User: Which surface of the target does the binder cover?

Reply: The target is a glyoxalase-like domain protein from Marinomonas. The binder, a 65-residue minibinder, pairs its first strand with an exposed target strand and lays its other strands over the neighbouring sheet and loops. Every structure and binding effect described here is computed, not measured.

User: These are the starting sequences.

Target: MMLSGFVLYVTSLSQSVALYSEILEQSPTRQSDDFALFVTPAGQSLRLWQQDKVIPTTNATVGGAEVVLNVGSLNELQAQWRRWQSLGLQPIQPIETLSFGETFMMTDPDGHRLRLMRLSV

Binder: GIQLLGAFPYDGEDAERQVYSDEDYLVFLAYFENPDDKSGKPSYDLWLIRYDIKKDEITAEKLTR

Backbone model:
Amino acid sequence: MMLSGFVLYVTSLSQSVALYSEILEQSPTRQSDDFALFVTPAGQSLRLWQQDKVIPTTNATVGGAEVVLNVGSLNELQAQWRRWQSLGLQPIQPIETLSFGETFMMTDPDGHRLRLMRLSV
Amino acid sequence: GIQLLGAFPYDGEDAERQVYSDEDYLVFLAYFENPDDKSGKPSYDLWLIRYDIKKDEITAEKLTR
């Protein structure tokens, strides 16, 4: 059975597993030497694949995705702004108010964009 | 609690995902090609799109810079 989700290509699986375990607040559901799978309680999946253990890649594989997450309150969003920086993520969009809520964005060590939102619909 | 909504590849055409629904609204995240990019390379922006079911109205707001 194929799980829905997207693959992030990473340079260091161990580093990225540690980071995404903190971001997603769970351990990987499965891990091998060259990939890790996170399946959330809501059924969303995210796969990390160590790039140098796969066929040579195209330009689309390094830092080539935006991962989007949500929290239930502005207080949680603000706490995660501080927490993500302590994890070593680099801010590229500060907390901004939009018509539909608040958001910020940071980058991980491979250049993937991580966006946190608080939707107010 | 933190919730994963999705991952959206920058080179993925029309990557979109419904992220909220109730009797009044549907909300999507969608990745669309930026028509105003002058660089000669395709670029894509992430949009939040809200459909107001009762009014049959769409509003959209770009999330990326």

Each design mutates the incumbent, the best binder so far. Do Asp11Trp, Leu48Phe and Glu61Ile together reduce affinity?

Reply: Yes, predicted affinity falls. In the binder's fourth strand, Phe48 adds target Leu119 to its Phe100 contact, while loop position 11 makes no steady contact. In the fifth strand, Ile61 gives up glutamate's hydrogen bonds to target Ser99 and packing against Leu98 and Phe100, plausibly the main cost. The starting design stays.

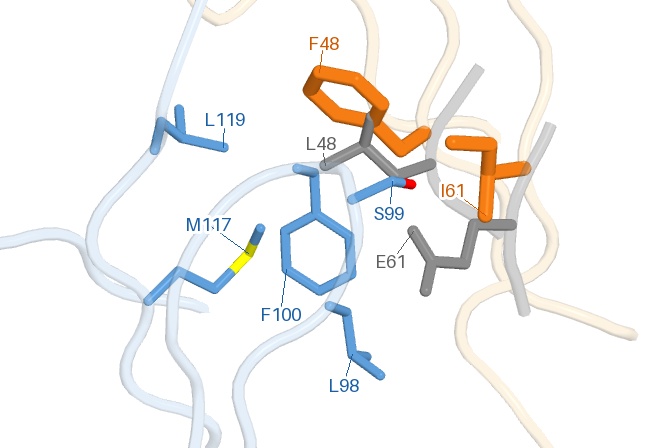
Glu61Ile and Leu48Phe near target Leu98, Ser99, Phe100 and Leu119, with old side chains gray, new ones orange and target residues blue. The close-ups each come from a single predicted structure, whose polar contacts are dashed; only those that persist from model to model count as bonds in the text.

User: Would Leu5Phe, Asp11Glu and Arg50Glu help or hurt?

Reply: Hurt badly, by prediction, leaving no reliable docked arrangement. Binder Leu5 normally nestles against target Val68, Leu69 and Asn70, and Arg50 against Phe100. Crowding at the first or lost packing at the second could be responsible.

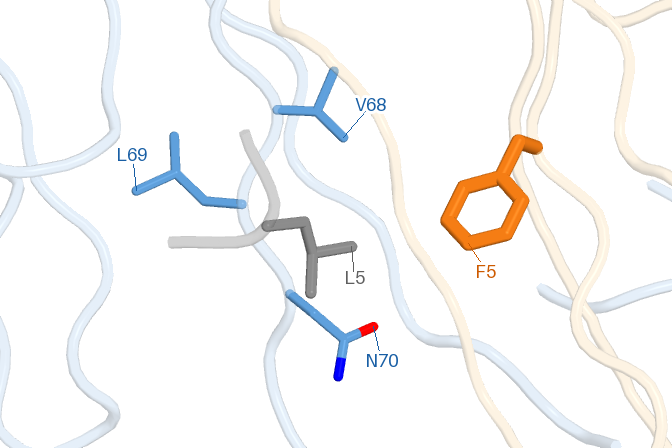
Leu5Phe, overlaid on the earlier pose, beside target Val68, Leu69 and Asn70.

User: Is the Leu46Met variant a tighter or looser binder?

Reply: Tighter in the model, so it becomes the incumbent. In the fourth strand, leucine only grazes target Glu66, Val68 and Arg115, whereas the longer, flexible methionine rests against Glu66. Binder Leu63 and Arg65 also gain contacts with target Gln93, so the benefit may be partly indirect.

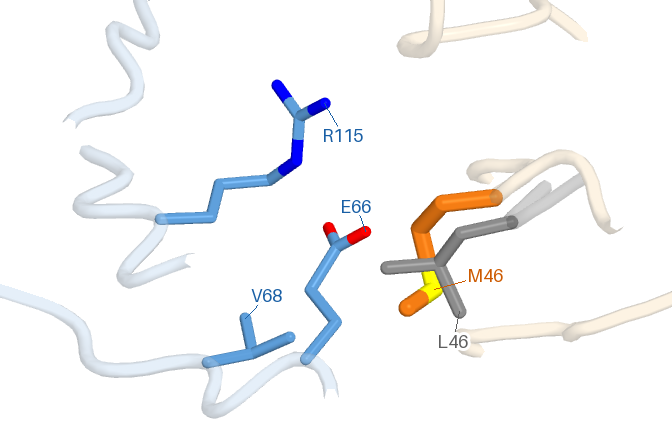
Leu46Met near target Glu66, Val68 and Arg115.

User: What happens with Gly1Arg, Phe8Tyr and Pro9Ile?

Reply: Binding likely goes down. Binder positions 1 and 8 keep their backbone bonds to target Glu76 and Glu66, and position 9 still only skims the surface. The binder's tail lets go of target Gln93, but the local contacts don't explain why.

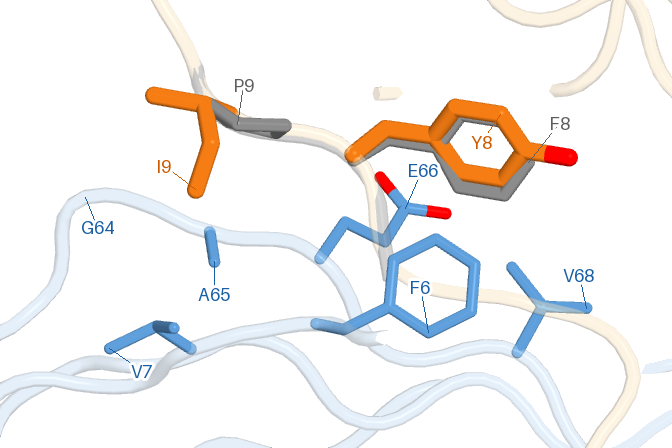
Phe8Tyr and Pro9Ile near target Gly64, Ala65, Glu66 and Val68.

User: Were the binder to carry Val27Met, Leu48Met and Arg65Ala, how would it fare?

Reply: Likely far worse, with no dependable complex predicted. Alanine cannot form binder Arg65's salt bridge to target Glu96, and the methionines may unsettle the hydrophobic patch around target Phe100, where Leu48 sits and Val27 brushes past. These effects cannot be separated.

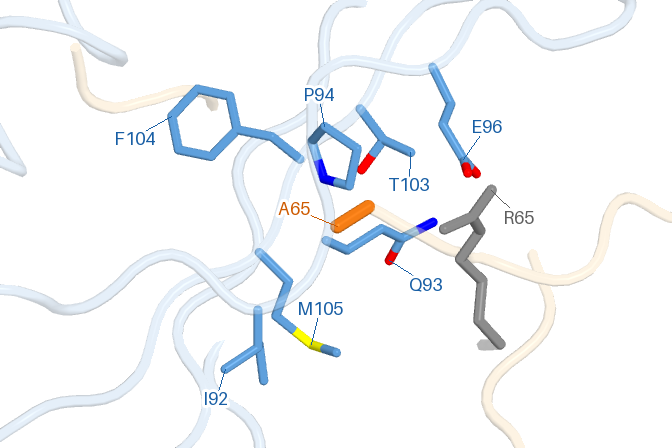
Arg65Ala, overlaid on the earlier pose, near target Gln93 and Glu96.

User: Are Gly6Leu, Tyr10Phe, Leu48Ala and Thr59Met tolerated?

Reply: No, predicted affinity drops sharply and the placement becomes uncertain. Binder Gly6 pairs with target Val68, Tyr10 hydrogen-bonds to the target backbone, and Leu48 and Thr59 touch target Phe100. Adding bulk at 6 or 59, removing the hydroxyl at 10 or shrinking 48 could each contribute.

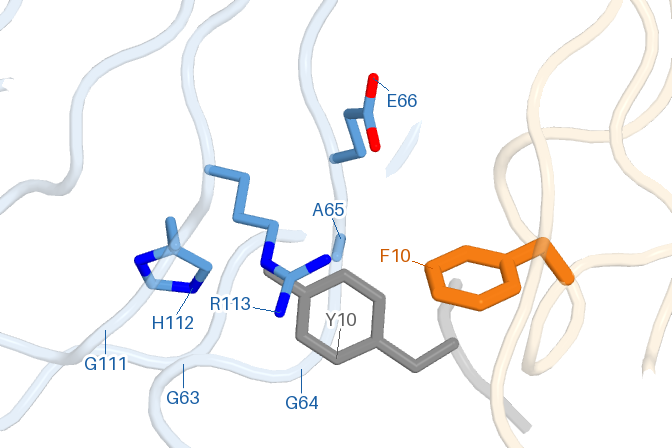
Tyr10Phe, overlaid on the earlier pose, near target Ala65, Gly111 and Arg113.

User: Do Ala7Val, Ala15Ser, Asp37Ser and Met46Leu reduce affinity?

Reply: No, they raise it in the prediction, and all four carry forward. In the first strand, Ala7 touches only target Phe6, while Val7 also reaches target Leu46 and Val67. Valine suits both a strand and hydrophobic neighbours, making it a plausible, though unisolated, contributor. Neither serine makes steady contact, and the restored binder Leu46 loosens its hold on target Glu66.

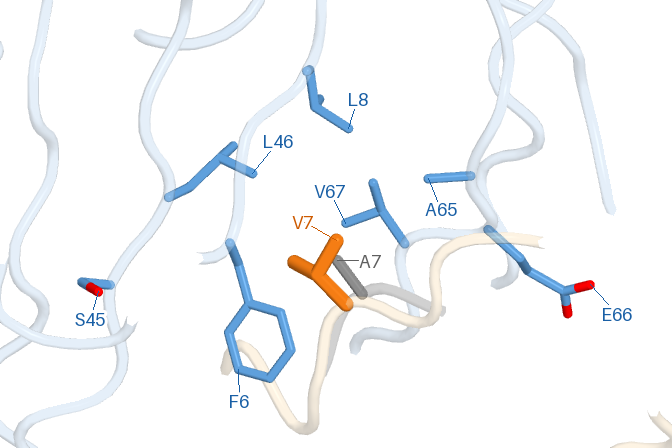
Ala7Val among target Phe6, Leu46 and Val67.

User: Would Val7Ile, Glu61Met and Arg65Glu help or hurt?

Reply: They are expected to hurt. Binder Ile7 touches the same residues as valine. Met61 trades hydrogen bonds with target Ser99 for packing, and Glu65 puts a negative charge near target Glu96. Either change could outweigh the added hydrophobic contact.

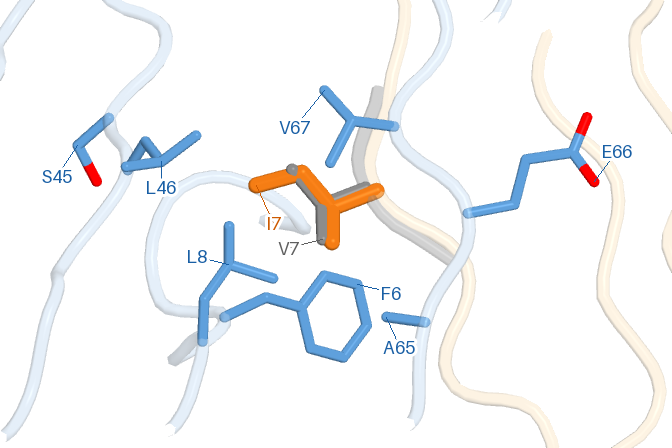
Val7Ile among target Phe6, Leu46 and Val67.

User: Is Ile2Lys tighter or looser?

Reply: Much looser, as modelled. Near the binder's N-terminus, Ile2 tucks against target Leu24, Leu69, Val71 and Leu116. Lysine gains a salt bridge to target Glu25 and hydrogen bonds, but abandons Leu24 and Leu69 and approaches positively charged Arg83. The polar gains apparently cannot replace the hydrophobic fit.

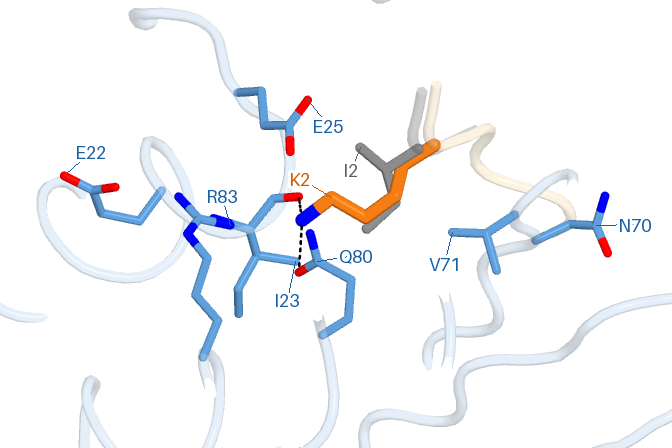
Ile2Lys near target Ile23, Glu25, Val71, Gln80 and Arg83.

User: What happens with Phe8Tyr, Thr59Val and Thr64Ser?

Reply: Predicted binding rises greatly, giving a new incumbent. Binder Tyr8 and Val59 retain their predecessors' contacts with target Val68 and Phe100, and Ser64 keeps backbone bonds to Gln93 and Arg115 while losing a side-chain bond. Elsewhere, binder Leu4 reaches target Phe6, Tyr10 bonds to Arg113, and Arg50 meets Val121. The whole binder may seat better, but no single mutation earns the credit.

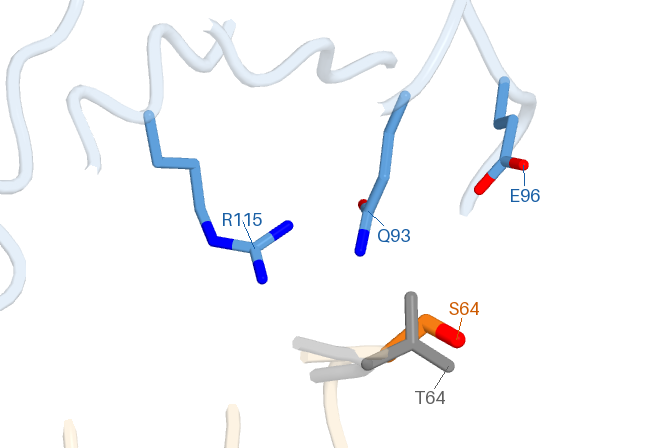
Thr64Ser near target Gln93, Glu96 and Arg115.

User: How would a binder carrying Gly6Lys fare?

Reply: Likely far worse. The backbone bond to target Val68 survives, but binder Leu4 loses target Phe6, and Tyr10 loses packing on Gly64 and Ala65. A side chain here seems to shift the paired strand.

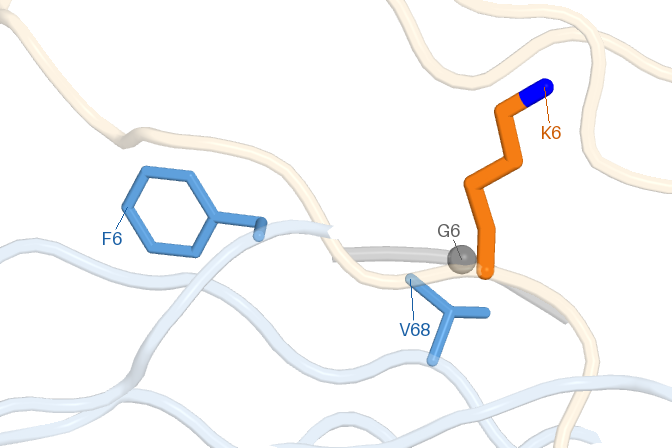
Gly6Lys beside target Phe6 and Val68.

User: Is Val7Met tolerated?

Reply: No, much of the computed affinity is lost. Beyond valine's partners, target Phe6 and Val67, methionine reaches target Val7, Leu8 and Leu46. Yet binder Leu4 and Tyr10 both lose packing, suggesting that the longer side chain displaces its own strand.

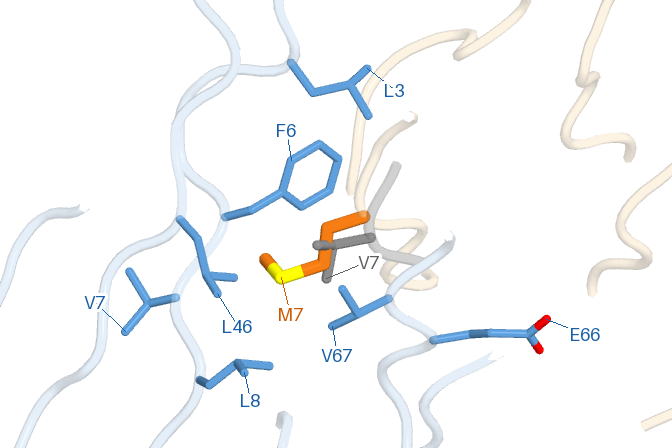
Val7Met among target Phe6, Val7, Leu8, Leu46 and Val67.

User: Do Arg17Leu, Val27Ile and Arg50Glu reduce affinity?

Reply: Yes, steeply in the prediction, and no convincing complex forms. Leucine cannot make binder Arg17's hydrogen bond to target Gln44, and the other mutations alter residues lying against target Phe100. Arg50Glu recurs from an earlier design, again with companions.

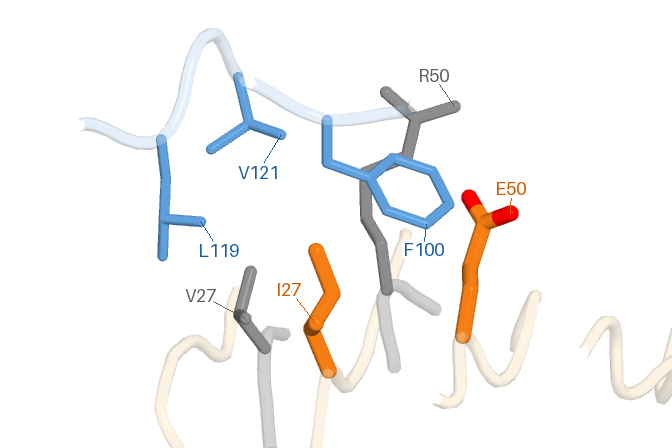
Val27Ile and Arg50Glu near target Phe100, Leu119 and Val121.

User: Would Tyr8Phe, Pro9Ala and Arg65His help or hurt?

Reply: Hurt considerably, the model says. Binder positions 8 and 9 keep their contacts, but His65 loses the salt bridge that arginine now makes with target Glu66 and its backbone bond to Arg113. The shorter, mostly neutral histidine may leave the tail poorly anchored.

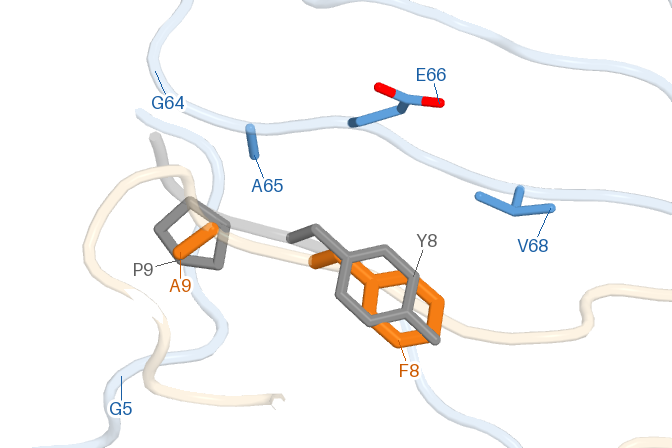
Tyr8Phe and Pro9Ala near target Gly64, Ala65, Glu66 and Val68.

User: Is Arg50Asp tighter or looser?

Reply: Far looser by prediction, without a trustworthy placement. This mutation isolates binder position 50, where arginine lies against target Phe100 and Val121. Its long chain and flat, positive tip suit an aromatic neighbour, and aspartate offers neither, which may explain the loss.

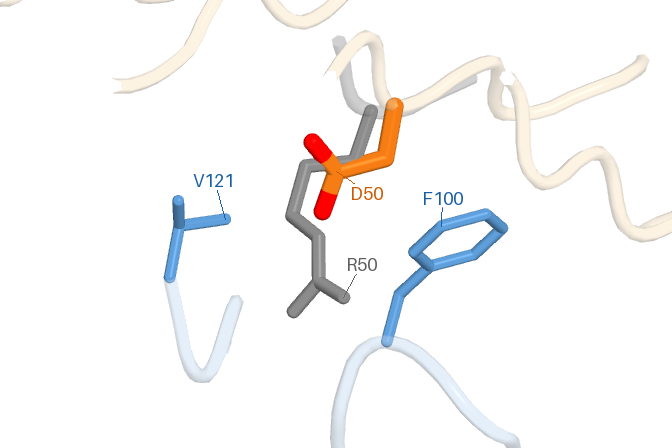
Arg50Asp near target Phe100 and Val121.

User: What happens with Leu29Phe, Arg50Met and Glu61Trp?

Reply: Binding likely plunges, and the docking is unresolved. Larger rings replace binder Leu29, against target Val68, and Glu61, which bonds to Ser99. Methionine keeps some of Arg50's length but not its charged tip. Any of these could matter.

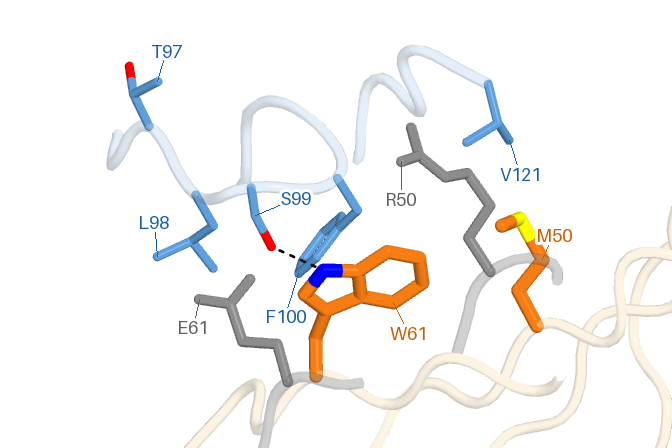
Glu61Trp and Arg50Met near target Leu98, Ser99, Phe100 and Val121.

User: How would the binder fare with Pro9Ala, Tyr10Val, Leu29Gln and Glu61Asp?

Reply: Likely much worse. Binder Ala9 gains target Phe6 and Asp61 preserves the Ser99 bonds. However, Val10 loses its hydrogen bond to target Arg113, and Gln29 swaps packing on Val68 for bonds to Glu66 and Arg115, perhaps a poor exchange in a sheltered spot.

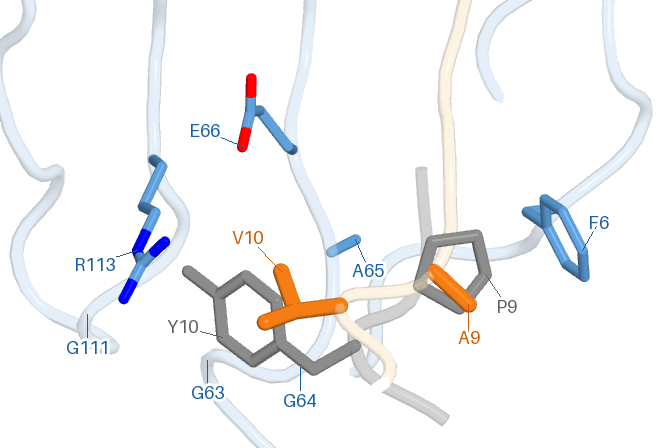
Tyr10Val and Pro9Ala near target Phe6, Gly64, Ala65 and Arg113.

User: Are Gly6Tyr, Val7Met, Pro9Phe and Leu46His tolerated?

Reply: No, modelled affinity falls heavily. The enlarged first-strand residues gain packing and binder His46 bonds to target Arg115, but binder Leu4, Tyr8 and Tyr10 lose contacts. This fits a crowded strand, and Val7Met is already costly alone.

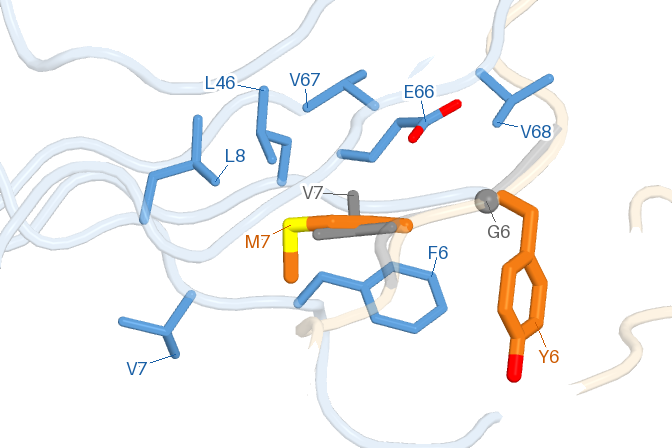
Val7Met and Gly6Tyr near target Phe6, Leu8, Val67 and Val68.

User: Do Val7Asn, Glu61Val and Ser64Met reduce affinity?

Reply: Yes, a large drop is predicted, with no settled binding position. Binder Asn7 would put a polar group against target Phe6 and Val67, Val61 cannot make glutamate's side-chain bonds to Ser99, and Met64 adds bulk to the tail. Their shares are unknown.

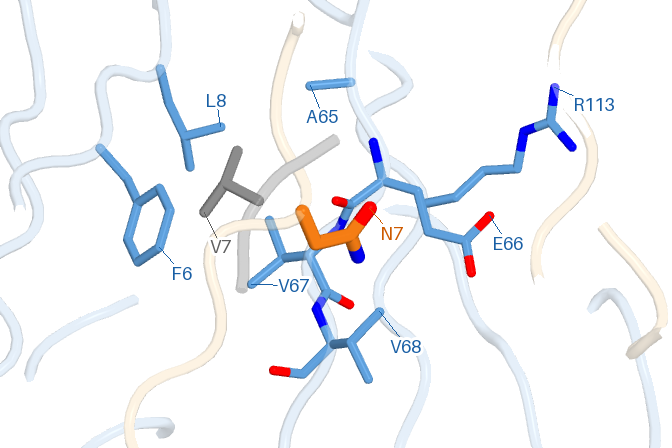
Val7Asn, overlaid on the earlier pose, near target Phe6 and Val67.

User: Which design comes out best?

Reply: The one carrying Ala7Val, Phe8Tyr, Ala15Ser, Asp37Ser, Thr59Val and Thr64Ser. It is predicted to bind far better than the start, with a confidently modelled interface.

Best binder: GIQLLGVYPYDGEDSERQVYSDEDYLVFLAYFENPDSKSGKPSYDLWLIRYDIKKDEIVAEKLSR

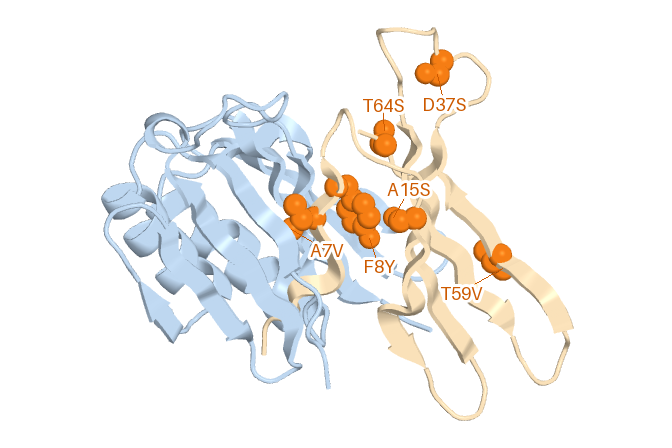
The final complex, with the target pale blue, the binder pale orange and side chains that differ from the start as orange spheres.

User: So what does this target want from a binder?

Reply: The predictions favor a first strand paired along target Gly64 to Asn70, with side chains that fit without crowding. On the binder, that means hydrophobic Ile2, glycine at 6 and compact valine at 7, supported by Leu4, Leu5, Tyr8 and a hydrogen-bonding Tyr10.

Around target Phe100, they favor arginine at binder position 50, with hydrophobic Val27, Leu48 and Val59. Binder Leu29 covers target Val68, Glu61 bonds to Ser99, and the tail holds on through Leu63, Ser64 and a salt-bridging Arg65.

The clearest things to avoid, each shown by a single mutation, are lysine at 2 or 6, methionine at 7 and aspartate at 50. The other preferences rest on contacts and combined mutations, so they are less certain. Extra contacts at one position often accompany weaker predicted binding when its neighbours lose theirs.